Interviewer: The target is a beta-glucosidase from Flavobacteriaceae, possibly a single domain of it: MSYTDYQYSNLKIKSKIDINDERFSVSLKVKNIGDMDGTEIVQLYMSPIDKASTQKPIQLKGFERVELKTGEEKILTFNVSPEQFVQYKNNKWIVESGKYQLKIGASSTDIRLEGVIELKGKDVILENGRDVFFTMNKTK

The starting design is a 64-residue minibinder: SPEAIFEEQFKDPLEWGREKYKTDPEFRREYKQIVKDNKGKPAEDRYRPLLELINEYRMRDENQ

A model of the two together, with the target as the first chain:
Amino acid sequence: MSYTDYQYSNLKIKSKIDINDERFSVSLKVKNIGDMDGTEIVQLYMSPIDKASTQKPIQLKGFERVELKTGEEKILTFNVSPEQFVQYKNNKWIVESGKYQLKIGASSTDIRLEGVIELKGKDVILENGRDVFFTMNKTK
Amino acid sequence: SPEAIFEEQFKDPLEWGREKYKTDPEFRREYKQIVKDNKGKPAEDRYRPLLELINEYRMRDENQ
Repeated sequence: MSYTDYQYSNLKIKSKIDINDERFSVSLKVKNIGDMDGTEIVQLYMSPIDKASTQKPIQLKGFERVELKTGEEKILTFNVSPEQFVQYKNNKWIVESGKYQLKIGASSTDIRLEGVIELKGKDVILENGRDVFFTMNKTK
Repeated sequence: SPEAIFEEQFKDPLEWGREKYKTDPEFRREYKQIVKDNKGKPAEDRYRPLLELINEYRMRDENQ
């Protein structure tokens, strides 16, 4: 349980990514603005932006646990693969070019930062989806 | 506790997973295997593969 308050800021992402890139970075600042030391699990979500303007449900794509003393701030970086944008369509796992909403928050219902990324290139079909769902953020 | 933080901050996907566990024998089998394989590891390493499994099944179920 969080007994303190966290401020998310300074989202840094590239606006356009080649669908064949191995990885790209998503970074942000998290600050403990409350009166107590605490732990926060910072969560990264993605959702495709439908061409019919209908937003799809958000999908968890990674998380990072951070411990912050009161007043302390840290920079967090998610190393994301374009393959994580995979969707399940017509019994296939497919990564489609197009625009995607990135969302960062404390839970699926507590979103603090948002940005848009465009994947450019030809659509890619994957044999399975599970291998690519989450960032493997090993950097602290 | 680290488990409590994960249970609170991932309440929605973990609740979804508990319901799926009750109704899908293949999901349940995979879930049990993940728990067994990661027994004794830090909480993050135990929860991450469970959340991955939940995400896969949820994406298939919700995108049908």

Where do they meet?

Designer: Mainly along the target's strands and a neighbouring loop. Binder helix 1 covers target Ile41 and Phe63, while helix 3 runs across target Leu60, Phe63, Trp93, Phe133 and Phe134. All structures and binding effects here are computed estimates, plausible but unmeasured. Each mutant of the binder is compared with the working design, meaning the best one so far.

Interviewer: What do Phe6→Ile and Arg48→Gln do to the binder?

Designer: They are predicted to impair binding greatly. Originally, Phe6 in helix 1 rests against target Ile41 and Phe63, while Arg48 in helix 3 touches target Phe63 and hydrogen-bonds to the Thr135 backbone. The mutant cannot be placed reliably, so its contacts are unknown and neither change can be singled out.

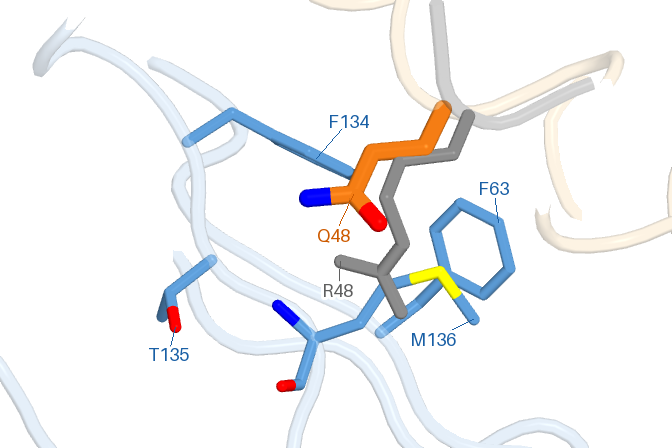
Arg48→Gln near target Phe63 and Thr135, with the old side chain gray, the new one orange and target residues blue. Dashes in these pictures mark polar contacts in a single prediction; only those that persist from model to model count as bonds in the text.

Interviewer: And Phe6→Val with Met59→Thr?

Designer: This mutant is predicted to bind worse. Val6 loses target Phe63 and only grazes Ile41. On helix 3, Thr59 keeps target Gln87 and Trp93 but loses Gln59 and Phe133. Either smaller side chain may leave too much surface uncovered.

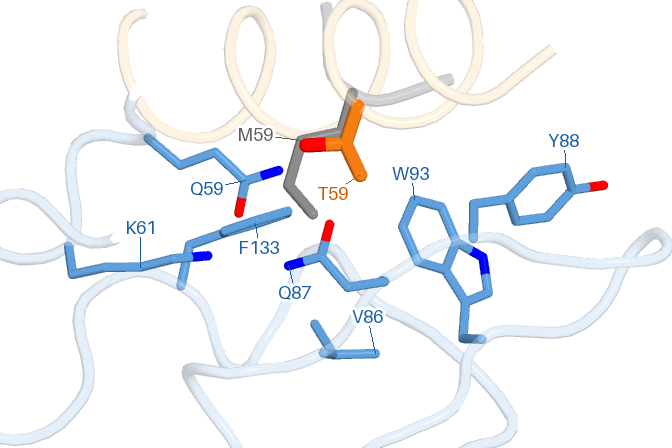
Met59→Thr among target Gln59, Gln87, Trp93 and Phe133.

Interviewer: What about Arg48→Ile alone?

Designer: It ranks far worse. Isoleucine still meets target Phe63 and adds Met136, but its side chain cannot hydrogen-bond to the Thr135 backbone. Since nothing else is changed, arginine's reach and polar tip probably matter here.

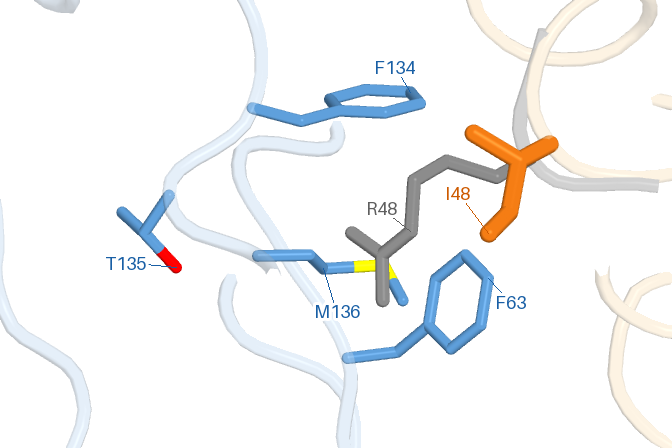
Arg48→Ile beside target Phe63, Thr135 and Met136.

Interviewer: Phe6→Leu with Leu51→Phe?

Designer: The pair is predicted to impair binding. Leu6 keeps target Ile41 but loses Phe63. Phe51, on helix 3, keeps target Leu60 and Phe63 but loses Phe134. Both positions remain hydrophobic, which suggests that shape counts too.

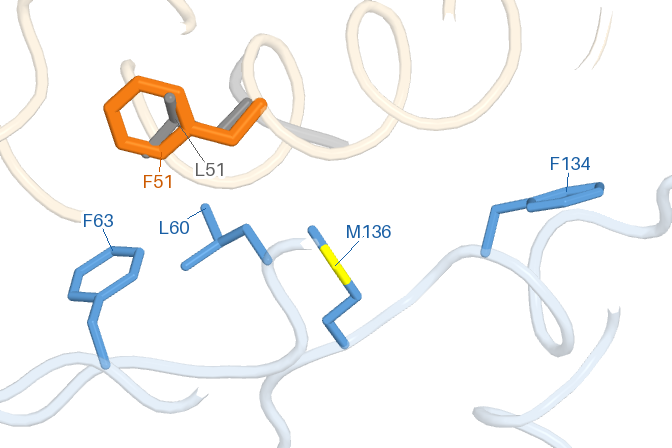
Leu51→Phe among target Leu60, Phe63 and Phe134.

Interviewer: How do Leu51→Asn and Asn55→Gln fare?

Designer: They rank far worse, with no dependable placement. In the working design, Leu51 sits among target Leu60, Phe63 and Phe134, where a polar amide may fit poorly. Lengthening Asn55, one turn further along the helix, could also disturb its hydrogen bond to the target's Leu60 backbone.

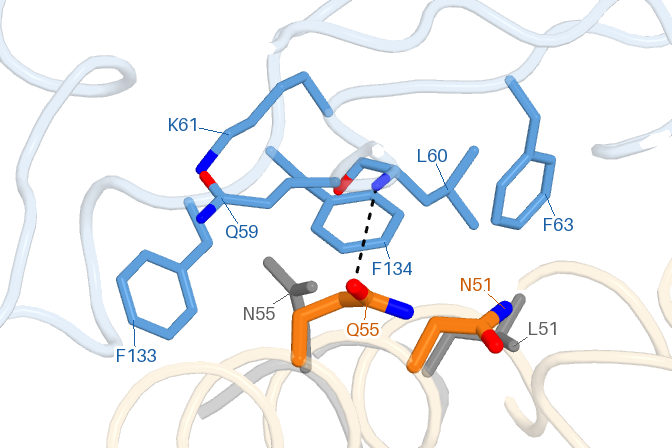
Leu51→Asn and Asn55→Gln near target Leu60, Phe63 and Phe134.

Interviewer: What happens with Glu52→His and Arg60→Met?

Designer: They rank about the same, so the starting sequence remains the working design. His52 retains target Phe134 and adds Phe133. Met60 lies against target Tyr88 and Trp93 as arginine does, without putting a positive charge near target Arg130. Elsewhere, binder Asn55 loses target Phe134 and binder Met59 loses target Phe133, so gains and losses may cancel.

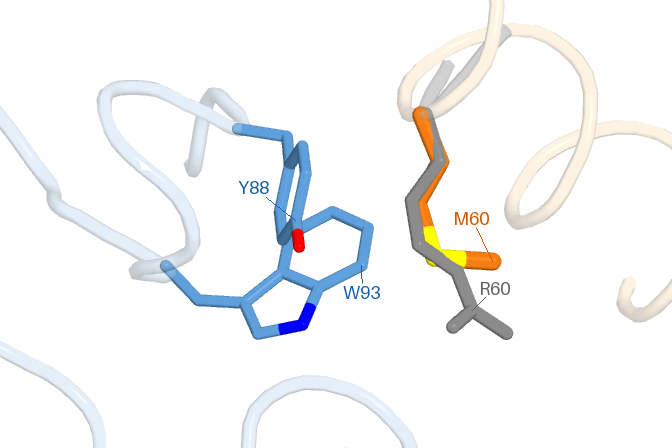
Arg60→Met beside target Tyr88 and Trp93.

Interviewer: What does Pro2→Asp do?

Designer: It is predicted to improve binding, and joins the working design. Proline, at the start of helix 1, has no consistent partner on the target. Aspartate forms a salt bridge with target Arg65, and that pairing of opposite charges likely explains the gain.

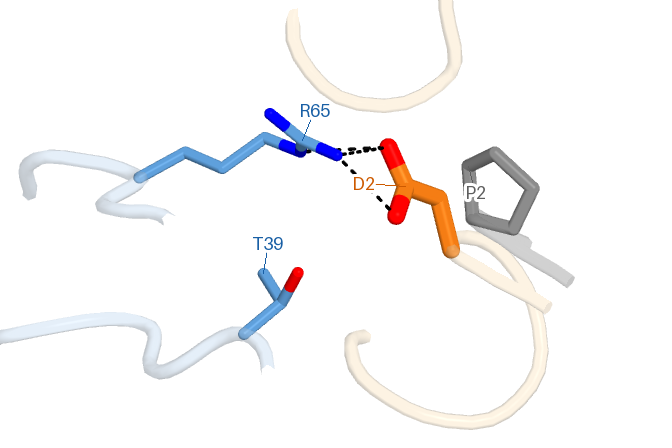
Pro2→Asp near target Thr39 and Arg65.

Interviewer: Ile5→His with Leu53→His?

Designer: This mutant is predicted to bind much worse. His5, in helix 1, keeps target Thr39 and Ile41, reaches Glu40 and adds a hydrogen bond to the Thr39 backbone. Position 53, in helix 3, still only brushes target Arg130. Binder Leu51 loses target Phe63 and binder Glu8 loses target Met1, so the fit may shift, but the cause is unclear.

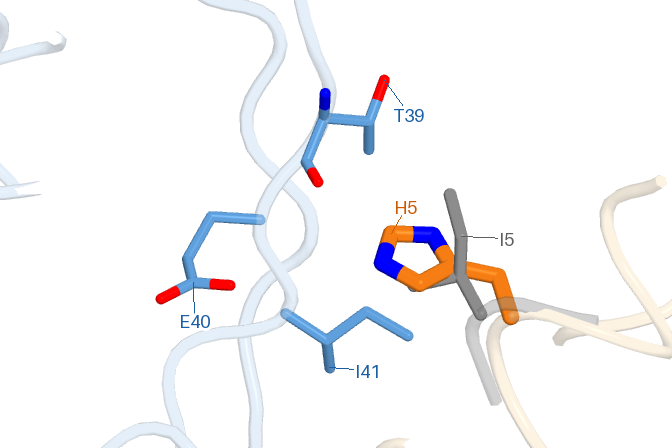
Ile5→His beside target Thr39, Glu40 and Ile41.

Interviewer: What about Phe10→Leu and Asn55→Val?

Designer: They rank better, and both are carried forward. Leu10, in helix 1, keeps target Gln43 and Leu60 but leaves Ile41 and Phe63. Val55 gives up the hydrogen bond to the target's Leu60 backbone and sits against Phe133 as well as Phe134. A small nonpolar side chain may suit those rings, though neither change is isolated.

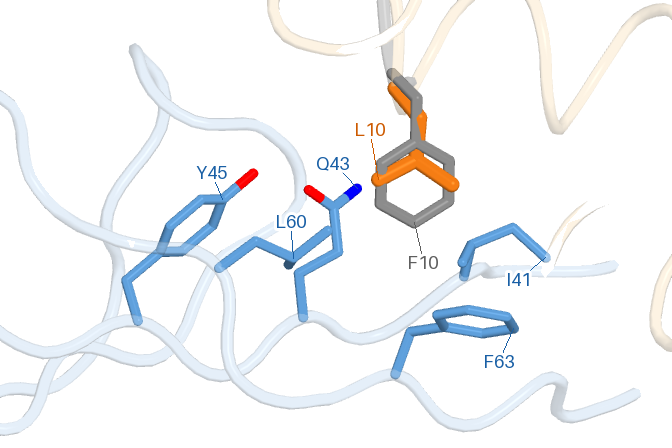
Phe10→Leu among target Ile41, Gln43, Leu60 and Phe63.

Interviewer: Leu51→Val with Glu56→Tyr?

Designer: Predicted binding hardly moves, so the working design stays. The shorter Val51 loses target Leu60 but holds Phe63 and Phe134. Tyr56, also on helix 3, forfeits the salt bridge to target Arg130, yet still lies against Trp93, Arg130 and Phe133 and adds Gly129. Keeping most of the packing may be why the pair is tolerated.

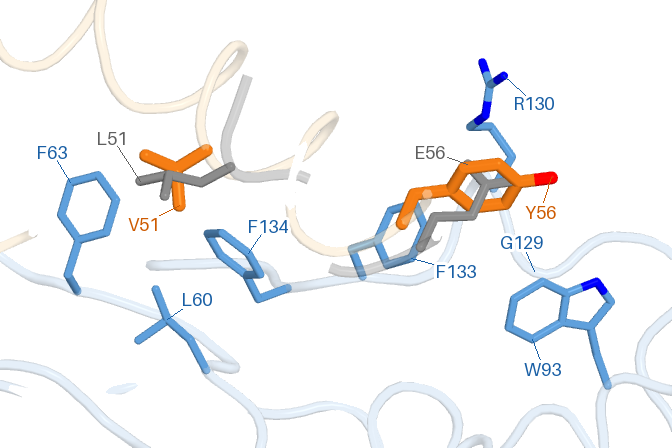
Leu51→Val and Glu56→Tyr near target Phe63, Trp93 and Arg130.

Interviewer: And Val55→Leu with Met59→Asp?

Designer: They are predicted to impair binding severely. Leu55 trades target Phe133 and Phe134 for Leu60. Asp59 hydrogen-bonds to target Gln59 but abandons Gln87, Trp93 and Phe133. A short, charged side chain probably suits that aromatic patch poorly, although the added bulk at 55 could contribute too.

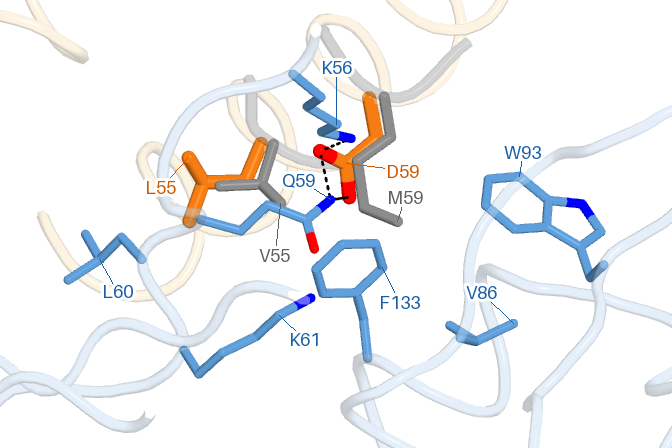
Val55→Leu and Met59→Asp near target Gln59, Leu60 and Trp93.

Interviewer: Leu51→Lys with Glu52→Asp?

Designer: The mutant ranks far worse and has no trustworthy pose. Both original residues touch target Phe134, and Leu51 also meets target Leu60 and Phe63. Burying lysine's charge among those nonpolar side chains is a plausible cost.

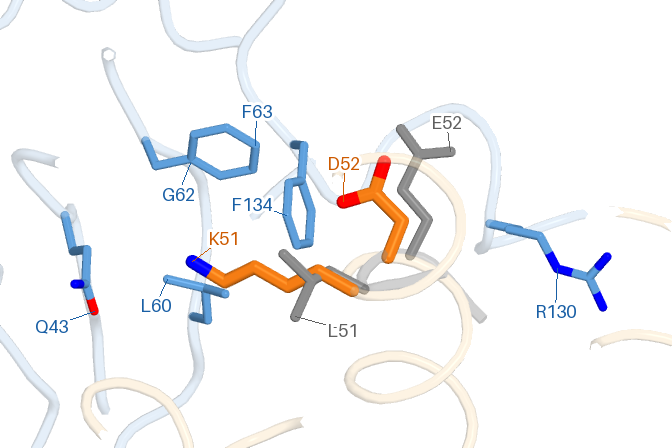
Leu51→Lys and Glu52→Asp, laid onto the working design's pose, near target Leu60, Phe63 and Phe134.

Interviewer: What does Glu56→Pro do?

Designer: It ranks about level and is not adopted. Proline loses target Trp93 and the Arg130 salt bridge, while still touching Arg130 and Phe133. That bridge appears dispensable. Proline usually strains a helix, and the contacts do not explain why it is tolerated here.

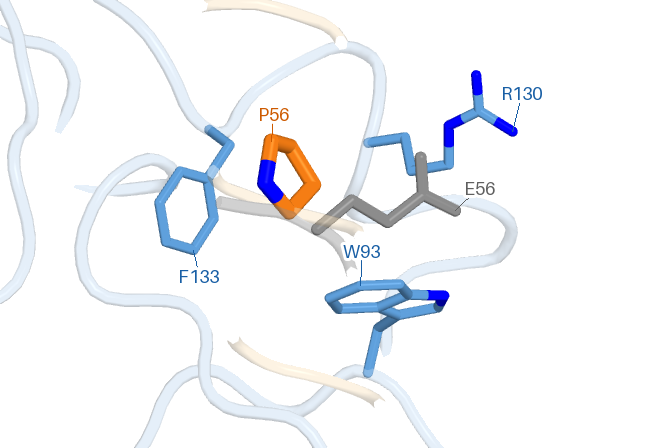
Glu56→Pro beside target Trp93, Arg130 and Phe133.

Interviewer: Glu44→Phe with Glu62→Trp?

Designer: Predicted binding is essentially unchanged, and neither is kept. Phe44 extends from target Phe63 to Glu64 and Arg65, and Trp62 spreads from target Pro57 to Gln55 and Lys56. More contact at the ends of helix 3 brings no evident benefit.

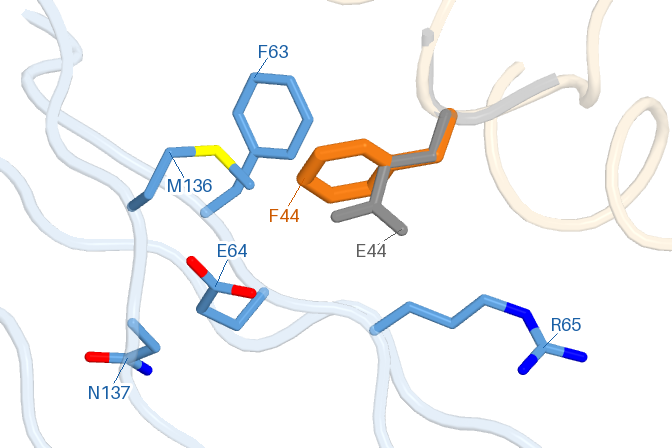
Glu44→Phe near target Phe63, Glu64 and Arg65.

Interviewer: How about Phe6→Ala and Glu30→Tyr?

Designer: This mutant is predicted to bind far worse. Ala6 loses target Phe63 and scarcely reaches Ile41, while Tyr30, in helix 2, drops a salt bridge to target Arg130. The missing ring at 6 is a likely contributor, since replacing it with isoleucine, valine or leucine also ranks worse, though always alongside another change.

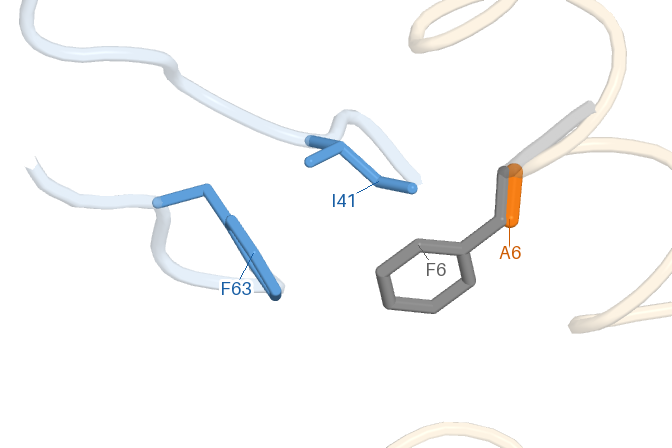
Phe6→Ala beside target Ile41 and Phe63.

Interviewer: Glu56→Gln with Met59→Ile?

Designer: Together they are predicted to improve binding, and enter the working design. Both keep target Trp93 and lose Phe133, and Ile59 also holds target Gln59 and Gln87. The salt bridges from binder positions 30 and 56 to target Arg130 disappear. Binder Asn63 gains a hydrogen bond to the target's Tyr88 backbone, so helix 3 may settle better, but neither change can take the credit alone.

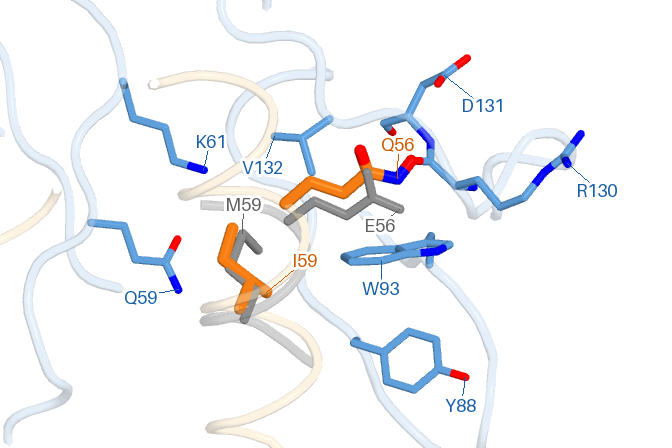
Glu56→Gln and Met59→Ile near target Gln59, Trp93 and Arg130.

Interviewer: And Arg60→Lys?

Designer: It ranks much the same, so arginine stays. Either long, positive side chain lies against target Tyr88 and Trp93, which probably explains why the swap matters so little.

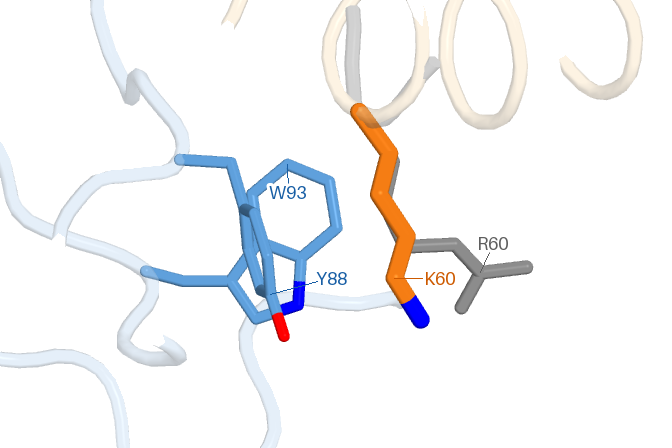
Arg60→Lys beside target Tyr88 and Trp93.

Interviewer: What about Asp2→Tyr?

Designer: It is predicted to impair binding greatly. Tyrosine touches target Thr39 and hydrogen-bonds to Arg65 and Glu67, but loses aspartate's salt bridge. A compact negative charge seems more valuable here than broad contact.

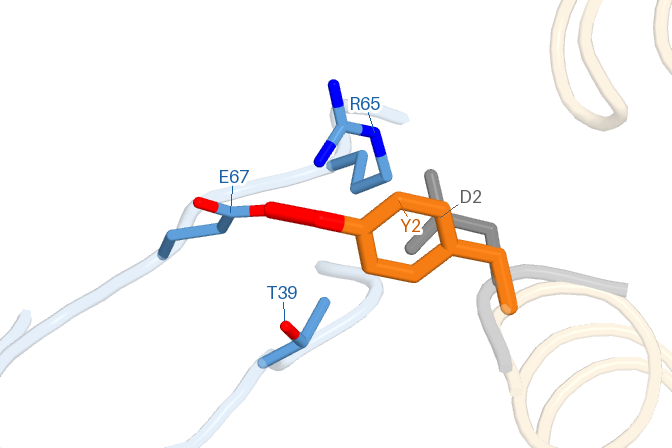
Asp2→Tyr near target Thr39, Arg65 and Glu67.

Interviewer: Which design ranks best overall?

Designer: The one with Pro2→Asp, Phe10→Leu, Asn55→Val, Glu56→Gln and Met59→Ile. It has a confidently modelled interface and is predicted to bind far better than the start: SDEAIFEEQLKDPLEWGREKYKTDPEFRREYKQIVKDNKGKPAEDRYRPLLELIVQYRIRDENQ

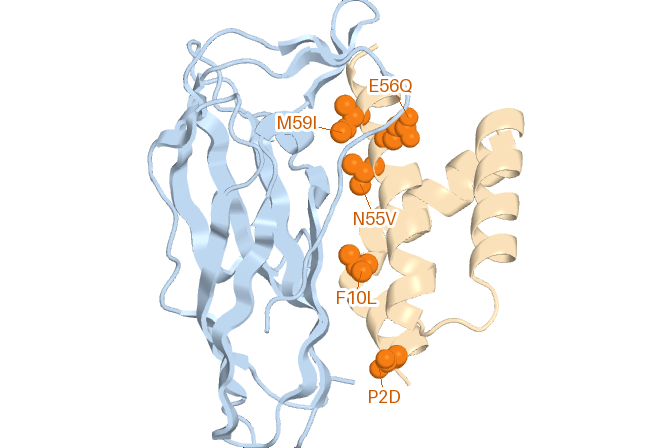
The final complex, with the target pale blue, the binder pale orange and the changed side chains as orange spheres.

Interviewer: What does this target want from a binder?

Designer: On helix 1, the predictions favor Asp2 facing target Arg65, with Ile5 and aromatic Phe6 over target Ile41. Binder Gln9, never varied, supplies hydrogen bonds to the target's strands. On helix 3, they favor Arg48 by target Phe63 and an aliphatic residue at 51 against target Phe63 and Phe134. Leu10 with Val55, near target Leu60, and Gln56 with Ile59, on target Trp93, are favored as pairs, while positions 56 and 60 tolerate variety.

They disfavor tyrosine at 2 and isoleucine at 48. Shrinking Phe6, or putting polar or charged side chains at 51 or 59, also looks best avoided, though that evidence comes only from paired changes.